The target is a tail fiber assembly protein, a type of protein that helps bacteriophages build their tail fibers. The site addressed here is made mostly of loops, with aromatic side chains lying among polar and charged ones.

Target sequence: MSKFKVGDKVVRKSPDGSSSFKKHQGDFDYYTVTAMTSSGHWLQLDNFTIDGDYYPWCAPNFELYQEPDDELPPVPASVAYMNSERDRGNDQRLVLERCSWTDENLLYIGIVPKKNSTRAEHEIGINMSPDAALQLAHDLRRMAMDIKRKGKANA

The starting design is a helical minibinder of 69 residues: MSEEAKKMIKALQDLAEQVIKSPGEEQRRILLQMRRKLNNSSSLSPEEKRIVEILLDEVERLLAEKEKQ

Here is the predicted structure of the unmutated complex.
Amino acid sequence: MSKFKVGDKVVRKSPDGSSSFKKHQGDFDYYTVTAMTSSGHWLQLDNFTIDGDYYPWCAPNFELYQEPDDELPPVPASVAYMNSERDRGNDQRLVLERCSWTDENLLYIGIVPKKNSTRAEHEIGINMSPDAALQLAHDLRRMAMDIKRKGKANA
Amino acid sequence: MSEEAKKMIKALQDLAEQVIKSPGEEQRRILLQMRRKLNNSSSLSPEEKRIVEILLDEVERLLAEKEKQ
């Protein structure tokens, strides 16, 4: 069985004597496994780009990153969600982030095309007050659950 | 990627497997042989040499950890 799976957060085991790792890696708290060989012994990580299907990092040289504390993670500065219709070539993202251009406490919600676009040129979005965003969250939950119930009833 | 590079990558991955499953004294010798082969190669591209060097260093670290145990 492989030690890791895609999406796992990993760190280099200490002490690290590898010059290649130091040379090619930044100074990050962790690295994310983006791909593995079928054996799981060789990895791709999210901070190193190599053309082609090469897996340069040896899994035994890493261990799982342990997040601090059992508290909820901090609220992220920005979150993105992929379009669920990815199999139709739809690769837009829904982005949520705190509005950065004003001292008002607003949440920005926008849609960004993934390919060949900049956020400034092709992004459309709105700013919402925290109260409006909370109402939206309530409505999203209710609508999603209703869709799931109807889907199960039709099975 | 050249056939020489593919062969070296495969050999290093196989060597790592040997180190993981059945460590022995000969793995260090083989690793040194392969590093010498990389250093003396005139046919590998600079990119190919970088990739092989990363794998060499990864196997070196793996072997060093096993030697401590």

The binder's helix 1 lies against target His41 and Trp42, while helix 3 runs across Trp42, Pro56, Trp57 and their neighbors. Each candidate carries one swap in the template, meaning the best design so far, and is compared with it. All structures and binding effects described here are computed predictions, and none is measured.

Glu58→Met replaces a helix 3 residue that forms a salt bridge with target Arg12, hydrogen-bonds to Asn61 and rests against Trp42, Trp57 and Cys58. The variant is predicted to associate with the target far less readily than the template. No reliable binding pose emerges, probably because methionine offers similar length without the carboxylate that those polar partners need.

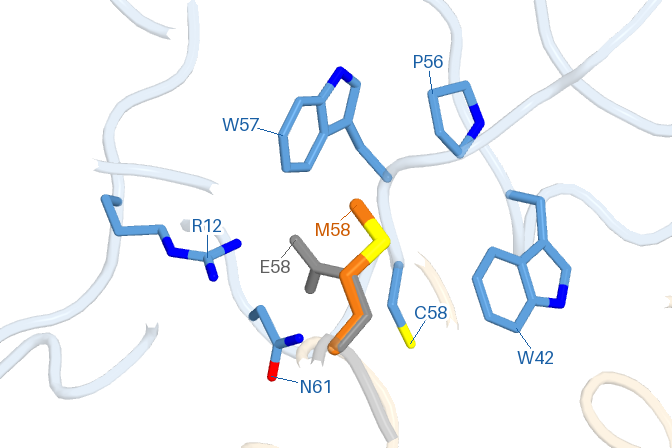
Glu58→Met laid onto the template's pose, with the old side chain gray, the new one orange and target residues, including Arg12, Trp42 and Asn61, blue. Each close-up shows one of several predicted models, with close polar atoms joined by dashes; only those that persist from model to model count as bonds in the text.

Glu58→Phe puts an aromatic ring in place of the same glutamate, between the target's Arg12 and two tryptophans. This variant's predicted affinity sinks far below the template's. Its placement is uncertain, which suggests that a bulky ring cannot stand in for the salt bridge and hydrogen bonds, even with aromatic neighbors.

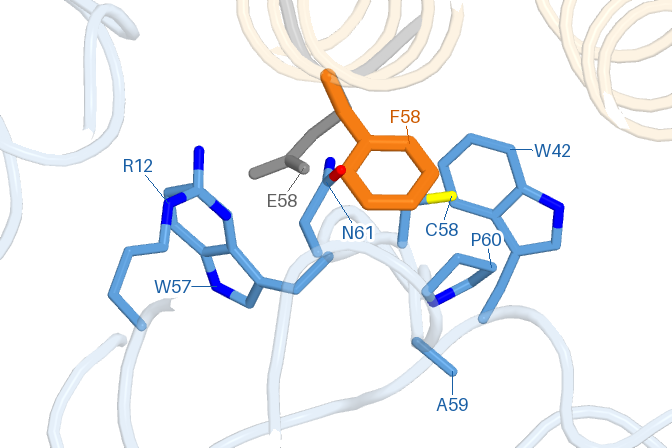
Glu58→Phe overlaid on the template's pose, near target Arg12, Trp42, Trp57 and Asn61.

In helix 1, Gln13→Ile changes a side chain that leans on target Trp42. Once it is in the sequence, affinity is expected to be much lower. The binder has no dependable position on the target. Isoleucine branches close to the backbone and may be unable to follow the ring as flexible glutamine does.

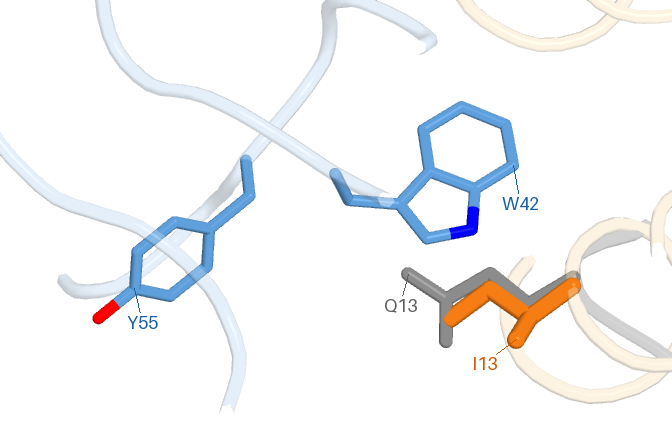
Gln13→Ile on the template's pose, beside target Trp42 and Tyr55.

Consider Leu62→Ser, which shortens the helix 3 residue touching target Pro60. It worsens modelled binding and leaves the pose in doubt. A small hydroxyl side chain presumably gives up the nonpolar cover that leucine provides for the proline ring.

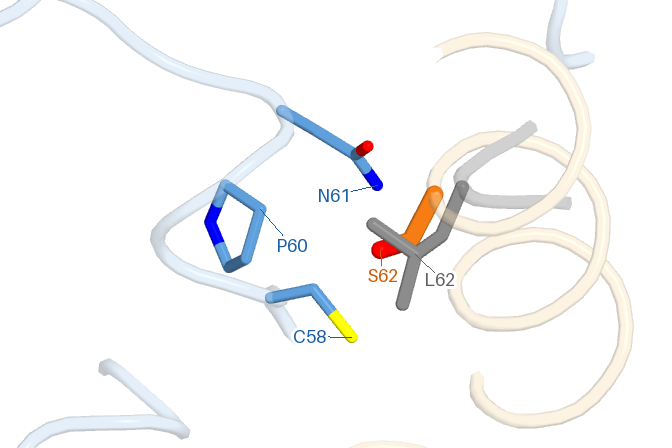
Leu62→Ser with target Cys58, Pro60 and Asn61.

Ile54→Thr alters a helix 3 residue nestled among target Ser20, His24, Phe48, Pro56 and Trp57. The prediction is a much poorer binder than the template, with no settled pose. Threonine keeps the branched shape but is smaller and more polar, so it probably fills this largely nonpolar hollow less well.

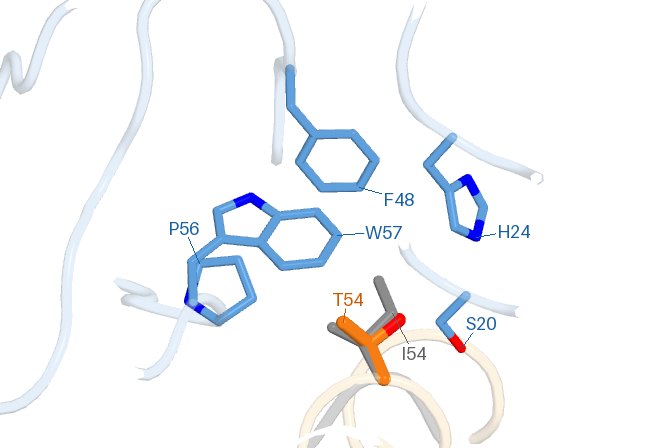
Ile54→Thr superimposed on the template's pose, among target His24, Phe48, Pro56 and Trp57.

Glu53→Lys reverses the charge of a helix 3 residue that only grazes target Ser20. The modelled variant associates far less readily than the template and cannot be placed with confidence. So faint a contact does not explain a loss of this size.

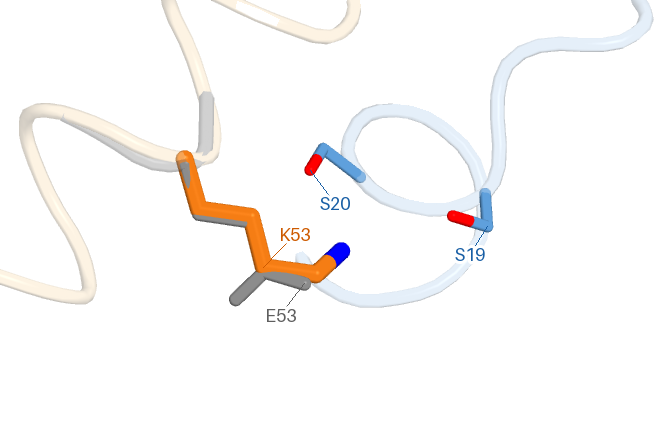
Glu53→Lys laid onto the template's pose, near target Ser19 and Ser20.

Met1→Asp puts an acid at the binder's N-terminus, where methionine lies against target Tyr54. Computed affinity falls far below the template's, and no clear binding arrangement remains. A short, charged side chain may be a poor substitute for a flexible thioether next to an aromatic ring.

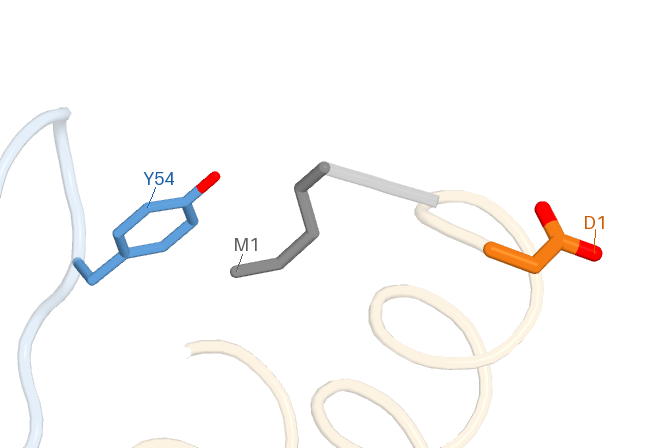
Met1→Asp on the template's pose, beside target Tyr54.

Glu58→Leu trades the binder's partner for target Arg12 and Asn61 for a compact hydrocarbon. With this swap in place, predicted affinity is much lower and the pose is unresolved. Leucine suits helices well, so the missing polar bonds are a likelier cause than a disturbed helix.

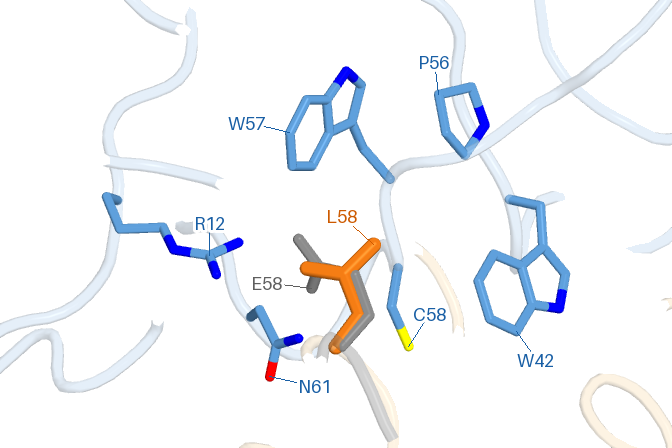
Glu58→Leu overlaid on the template's pose, with target Arg12, Trp42, Cys58 and Asn61.

Take Leu62→Arg, which brings a long, charged side chain to the binder's contact with target Pro60. It sharply worsens predicted binding and gives no trustworthy pose. As with serine, a polar group appears ill suited to covering proline, and the added length does not seem to help.

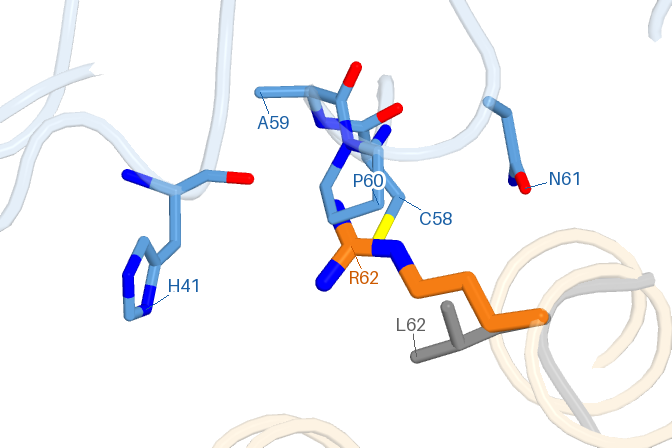
Leu62→Arg on the template's pose, near target His41, Pro60 and Asn61.

Asp57→Ser changes a helix 3 residue that touches target Ser20 and hydrogen-bonds to both its backbone and side chain. The result is computed to be a far poorer binder than the template, with uncertain placement. Serine is shorter and uncharged, and probably cannot reproduce the aspartate's bonds.

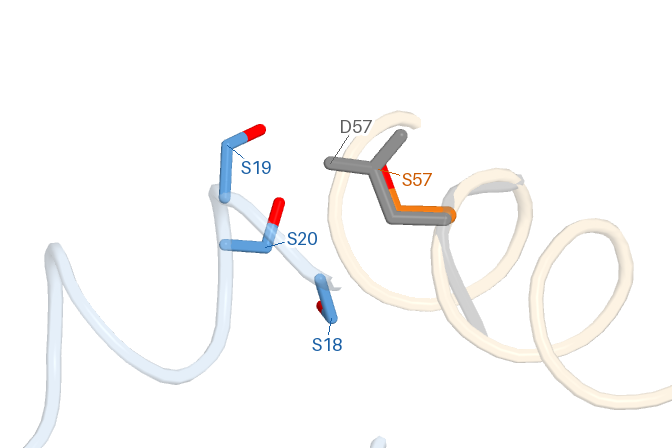
Asp57→Ser laid onto the template's pose, alongside target Ser18, Ser19 and Ser20.

Glu53→Thr places a neutral residue where the binder just brushes target Ser20. This candidate is expected to associate much less readily than the template, and its pose is undetermined. The contacts again offer no explanation, though both threonine and lysine remove a negative charge that may matter indirectly.

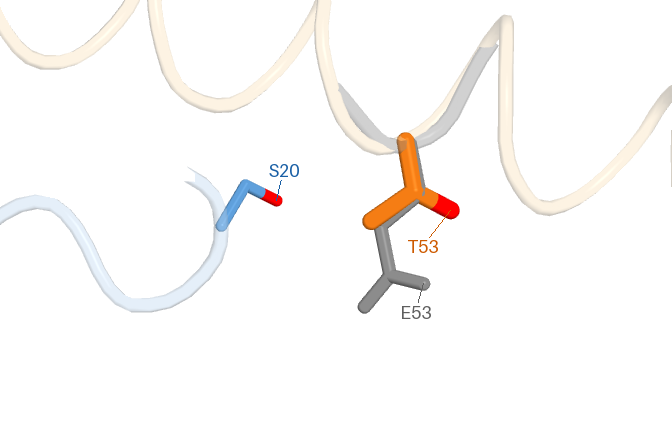
Glu53→Thr superimposed on the template's pose, with target Ser20.

Met1→Phe offers target Tyr54 an aromatic neighbor in place of the binder's terminal methionine. The variant's modelled affinity drops far below the template's, with no convincing pose. Since aspartate also fares badly, methionine's shape or flexibility may count for more than hydrophobicity alone.

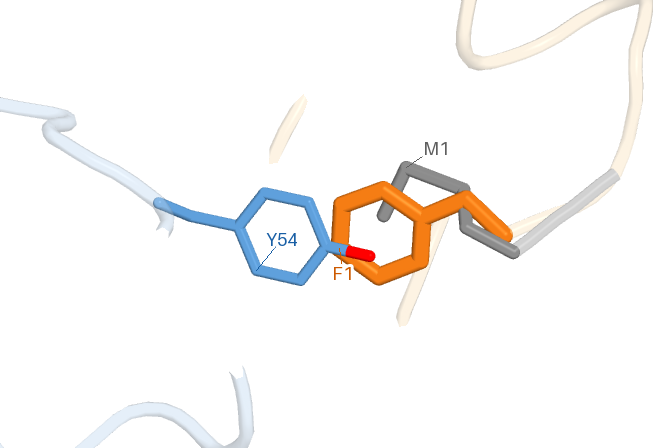
Met1→Phe on the template's pose, next to target Tyr54.

Leu55→Met changes a residue in the middle of helix 3 that sits against target Trp42. Once it is in the sequence, predicted affinity is much higher. Met55 keeps that contact and also reaches target Pro56, while binder Val59 now meets the tryptophan too. The longer, unbranched chain probably lets the helix settle more snugly on this nonpolar patch. This candidate becomes the template.

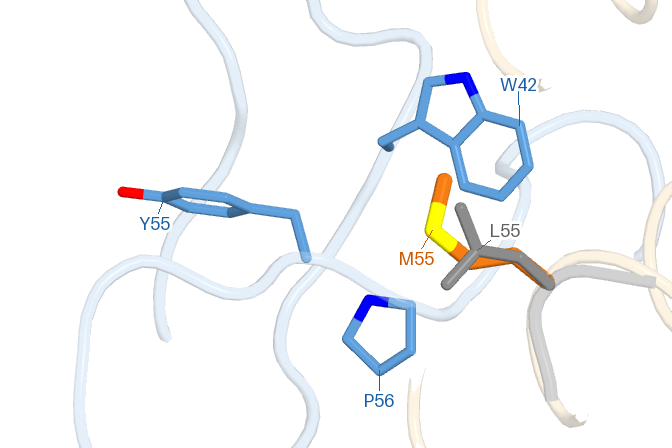
Leu55→Met with target Trp42, Tyr55 and Pro56.

Consider Leu62→His, which sets an imidazole where the binder's leucine covers target Pro60. It greatly worsens computed binding relative to the new template. Histidine still touches the proline, but binder Asp57 loses a hydrogen bond to target Ser19. Together with serine and arginine, this suggests that position 62 needs a nonpolar surface as well as reach.

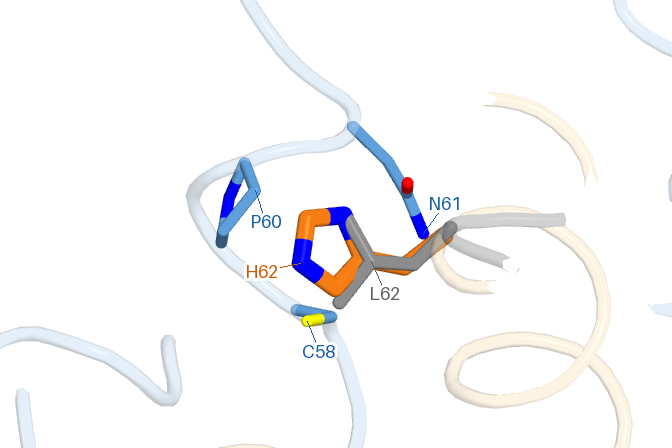
Leu62→His beside target Cys58, Pro60 and Asn61.

Glu58→Ile removes the glutamate that, in this template, pairs with target Arg12 and hydrogen-bonds to Asn61 and the Cys58 backbone. The expected result is a much poorer binder, for which no reliable pose is found. Even with Met55 in the binder, nonpolar packing apparently cannot replace this polar network.

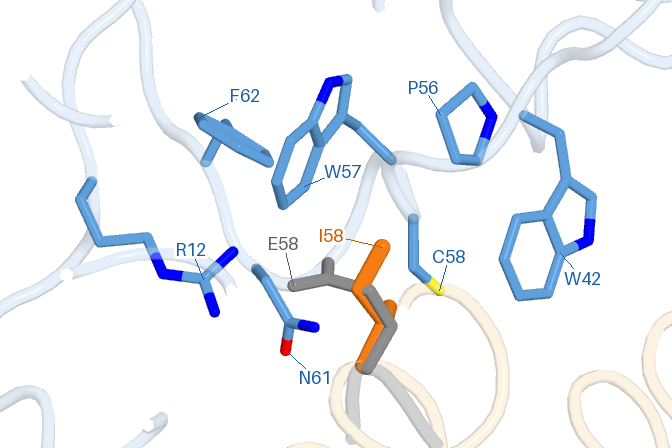
Glu58→Ile overlaid on the template's pose, among target Arg12, Trp42, Cys58 and Asn61.

Arg61→Ile replaces a helix 3 arginine that forms a salt bridge with target Asp16, hydrogen-bonds to the backbone of Lys13 and Pro15, and touches Lys13 and Asn61, while lying near the positive Arg12. The variant is predicted to associate more readily than the template. Ile61 touches only target Asn61. Elsewhere, binder Ile20 reaches target Pro60, and binder Glu47 gains contact with target Ile50 and a hydrogen bond to Tyr54. Binder Met1 and Ile9 ease away from that tyrosine, and binder Ile54 from target Ser20. Relief of charge repulsion, along with the shifted packing, may outweigh the lost polar bonds. The template now carries Leu55→Met/Arg61→Ile.

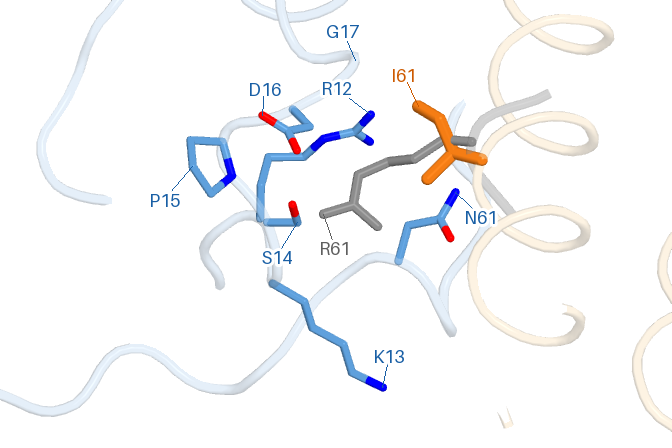
Arg61→Ile with target Arg12, Lys13, Pro15, Asp16 and Asn61.

Ile54→Thr, made in this template, alters the residue held by target His24, Phe48, Pro56 and Trp57. Its predicted affinity sinks far below the template's. Thr54 touches target Ser20, Pro56 and Trp57 but misses His24 and Phe48. Binder Ile51 also loses target Phe48, and binder Glu47 loses target Tyr54. Renewed contacts from binder Met1 and Asp57 apparently cannot make up for an underfilled hollow.

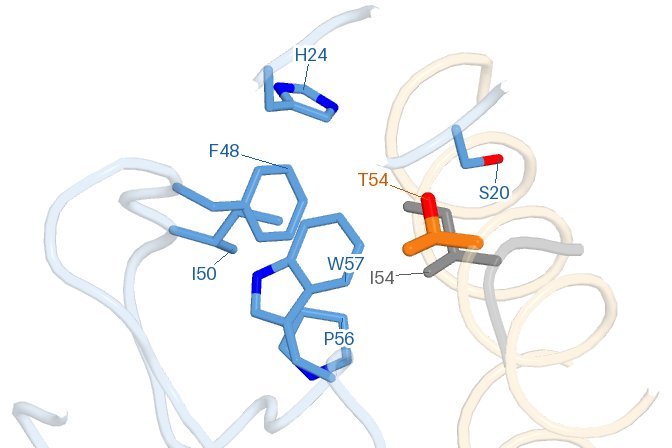
Ile54→Thr among target Ser20, His24, Phe48, Pro56 and Trp57.

Glu47→Asp shortens a residue early in helix 3 that rests on target Ile50 and Tyr54 and hydrogen-bonds to the latter. With it in the sequence, computed affinity is about unchanged. Asp47 keeps only the Ile50 contact, while binder Ile61 picks up target Asp16. The bond to tyrosine therefore seems dispensable, or its loss is offset. The template keeps Glu47.

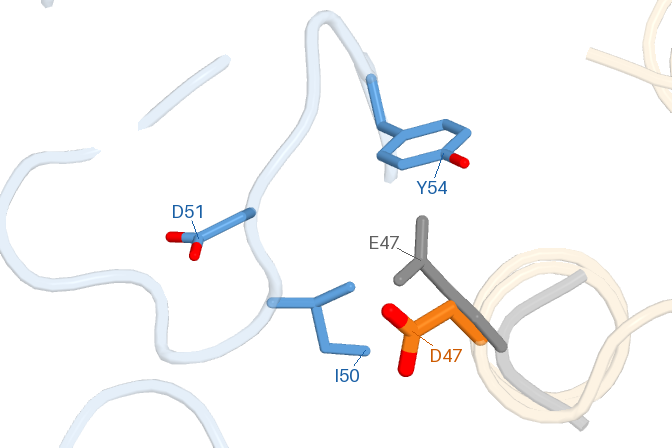
Glu47→Asp near target Ile50, Asp51 and Tyr54.

Take Met1→Ile, at a binder terminus that now only skims target Tyr54. It makes modelled binding much worse. Binder Ile1 and Ile9 both lie against the tyrosine, and binder Ile54 and Asp57 regain target Ser20, but binder Glu47 loses its contact with target Ile50 and its hydrogen bond to Tyr54. The binder may be seated less favorably, although the contacts do not account for the size of the drop.

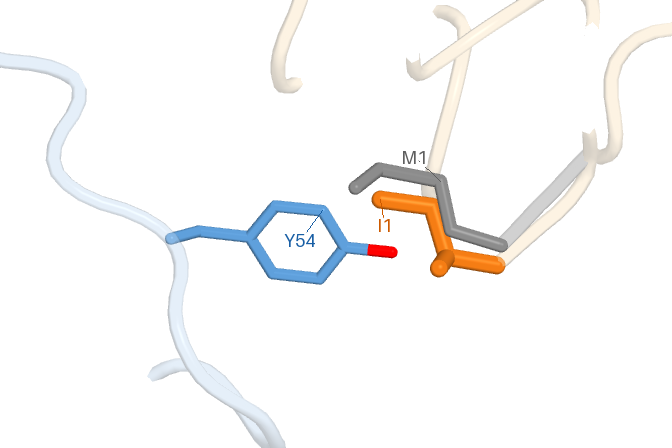
Met1→Ile beside target Tyr54.

The best design overall is Leu55→Met/Arg61→Ile, which has a confidently modelled interface and is predicted to bind far better than the start: MSEEAKKMIKALQDLAEQVIKSPGEEQRRILLQMRRKLNNSSSLSPEEKRIVEIMLDEVEILLAEKEKQ

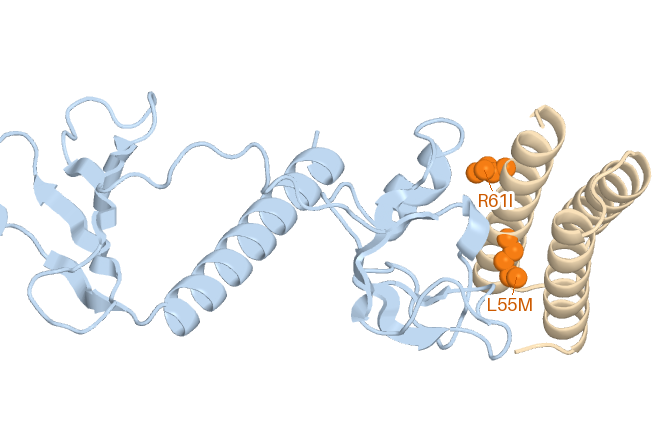
The whole final complex, with the target pale blue, the binder pale orange and the Leu55→Met/Arg61→Ile side chains as orange spheres.

Against this target, the predictions favor a binder whose helix 3 combines a charged anchor with closely fitted nonpolar side chains. The anchor is Glu58, facing target Arg12 and Asn61, and every hydrophobic replacement tried there is very costly. Around it, the binder does best with isoleucine at 54 for the hollow by target Phe48 and Trp57, methionine at 55 over target Trp42 and Pro56, and leucine at 62 on target Pro60. At binder position 61, near target Arg12, uncharged isoleucine is preferred to arginine despite the polar bonds it gives up.

The predictions also favor keeping binder Gln13 against target Trp42, along with Asp57, each tested only in the starting design. Binder Met1 and Glu53 are more sensitive than their light contacts suggest, whereas position 47 accepts either acidic residue. The changes to avoid in the binder are polar side chains at 54 or 62, loss of the carboxylate at 58, and hydrophobic swaps at 1 or 13 made simply because an aromatic ring of the target is nearby.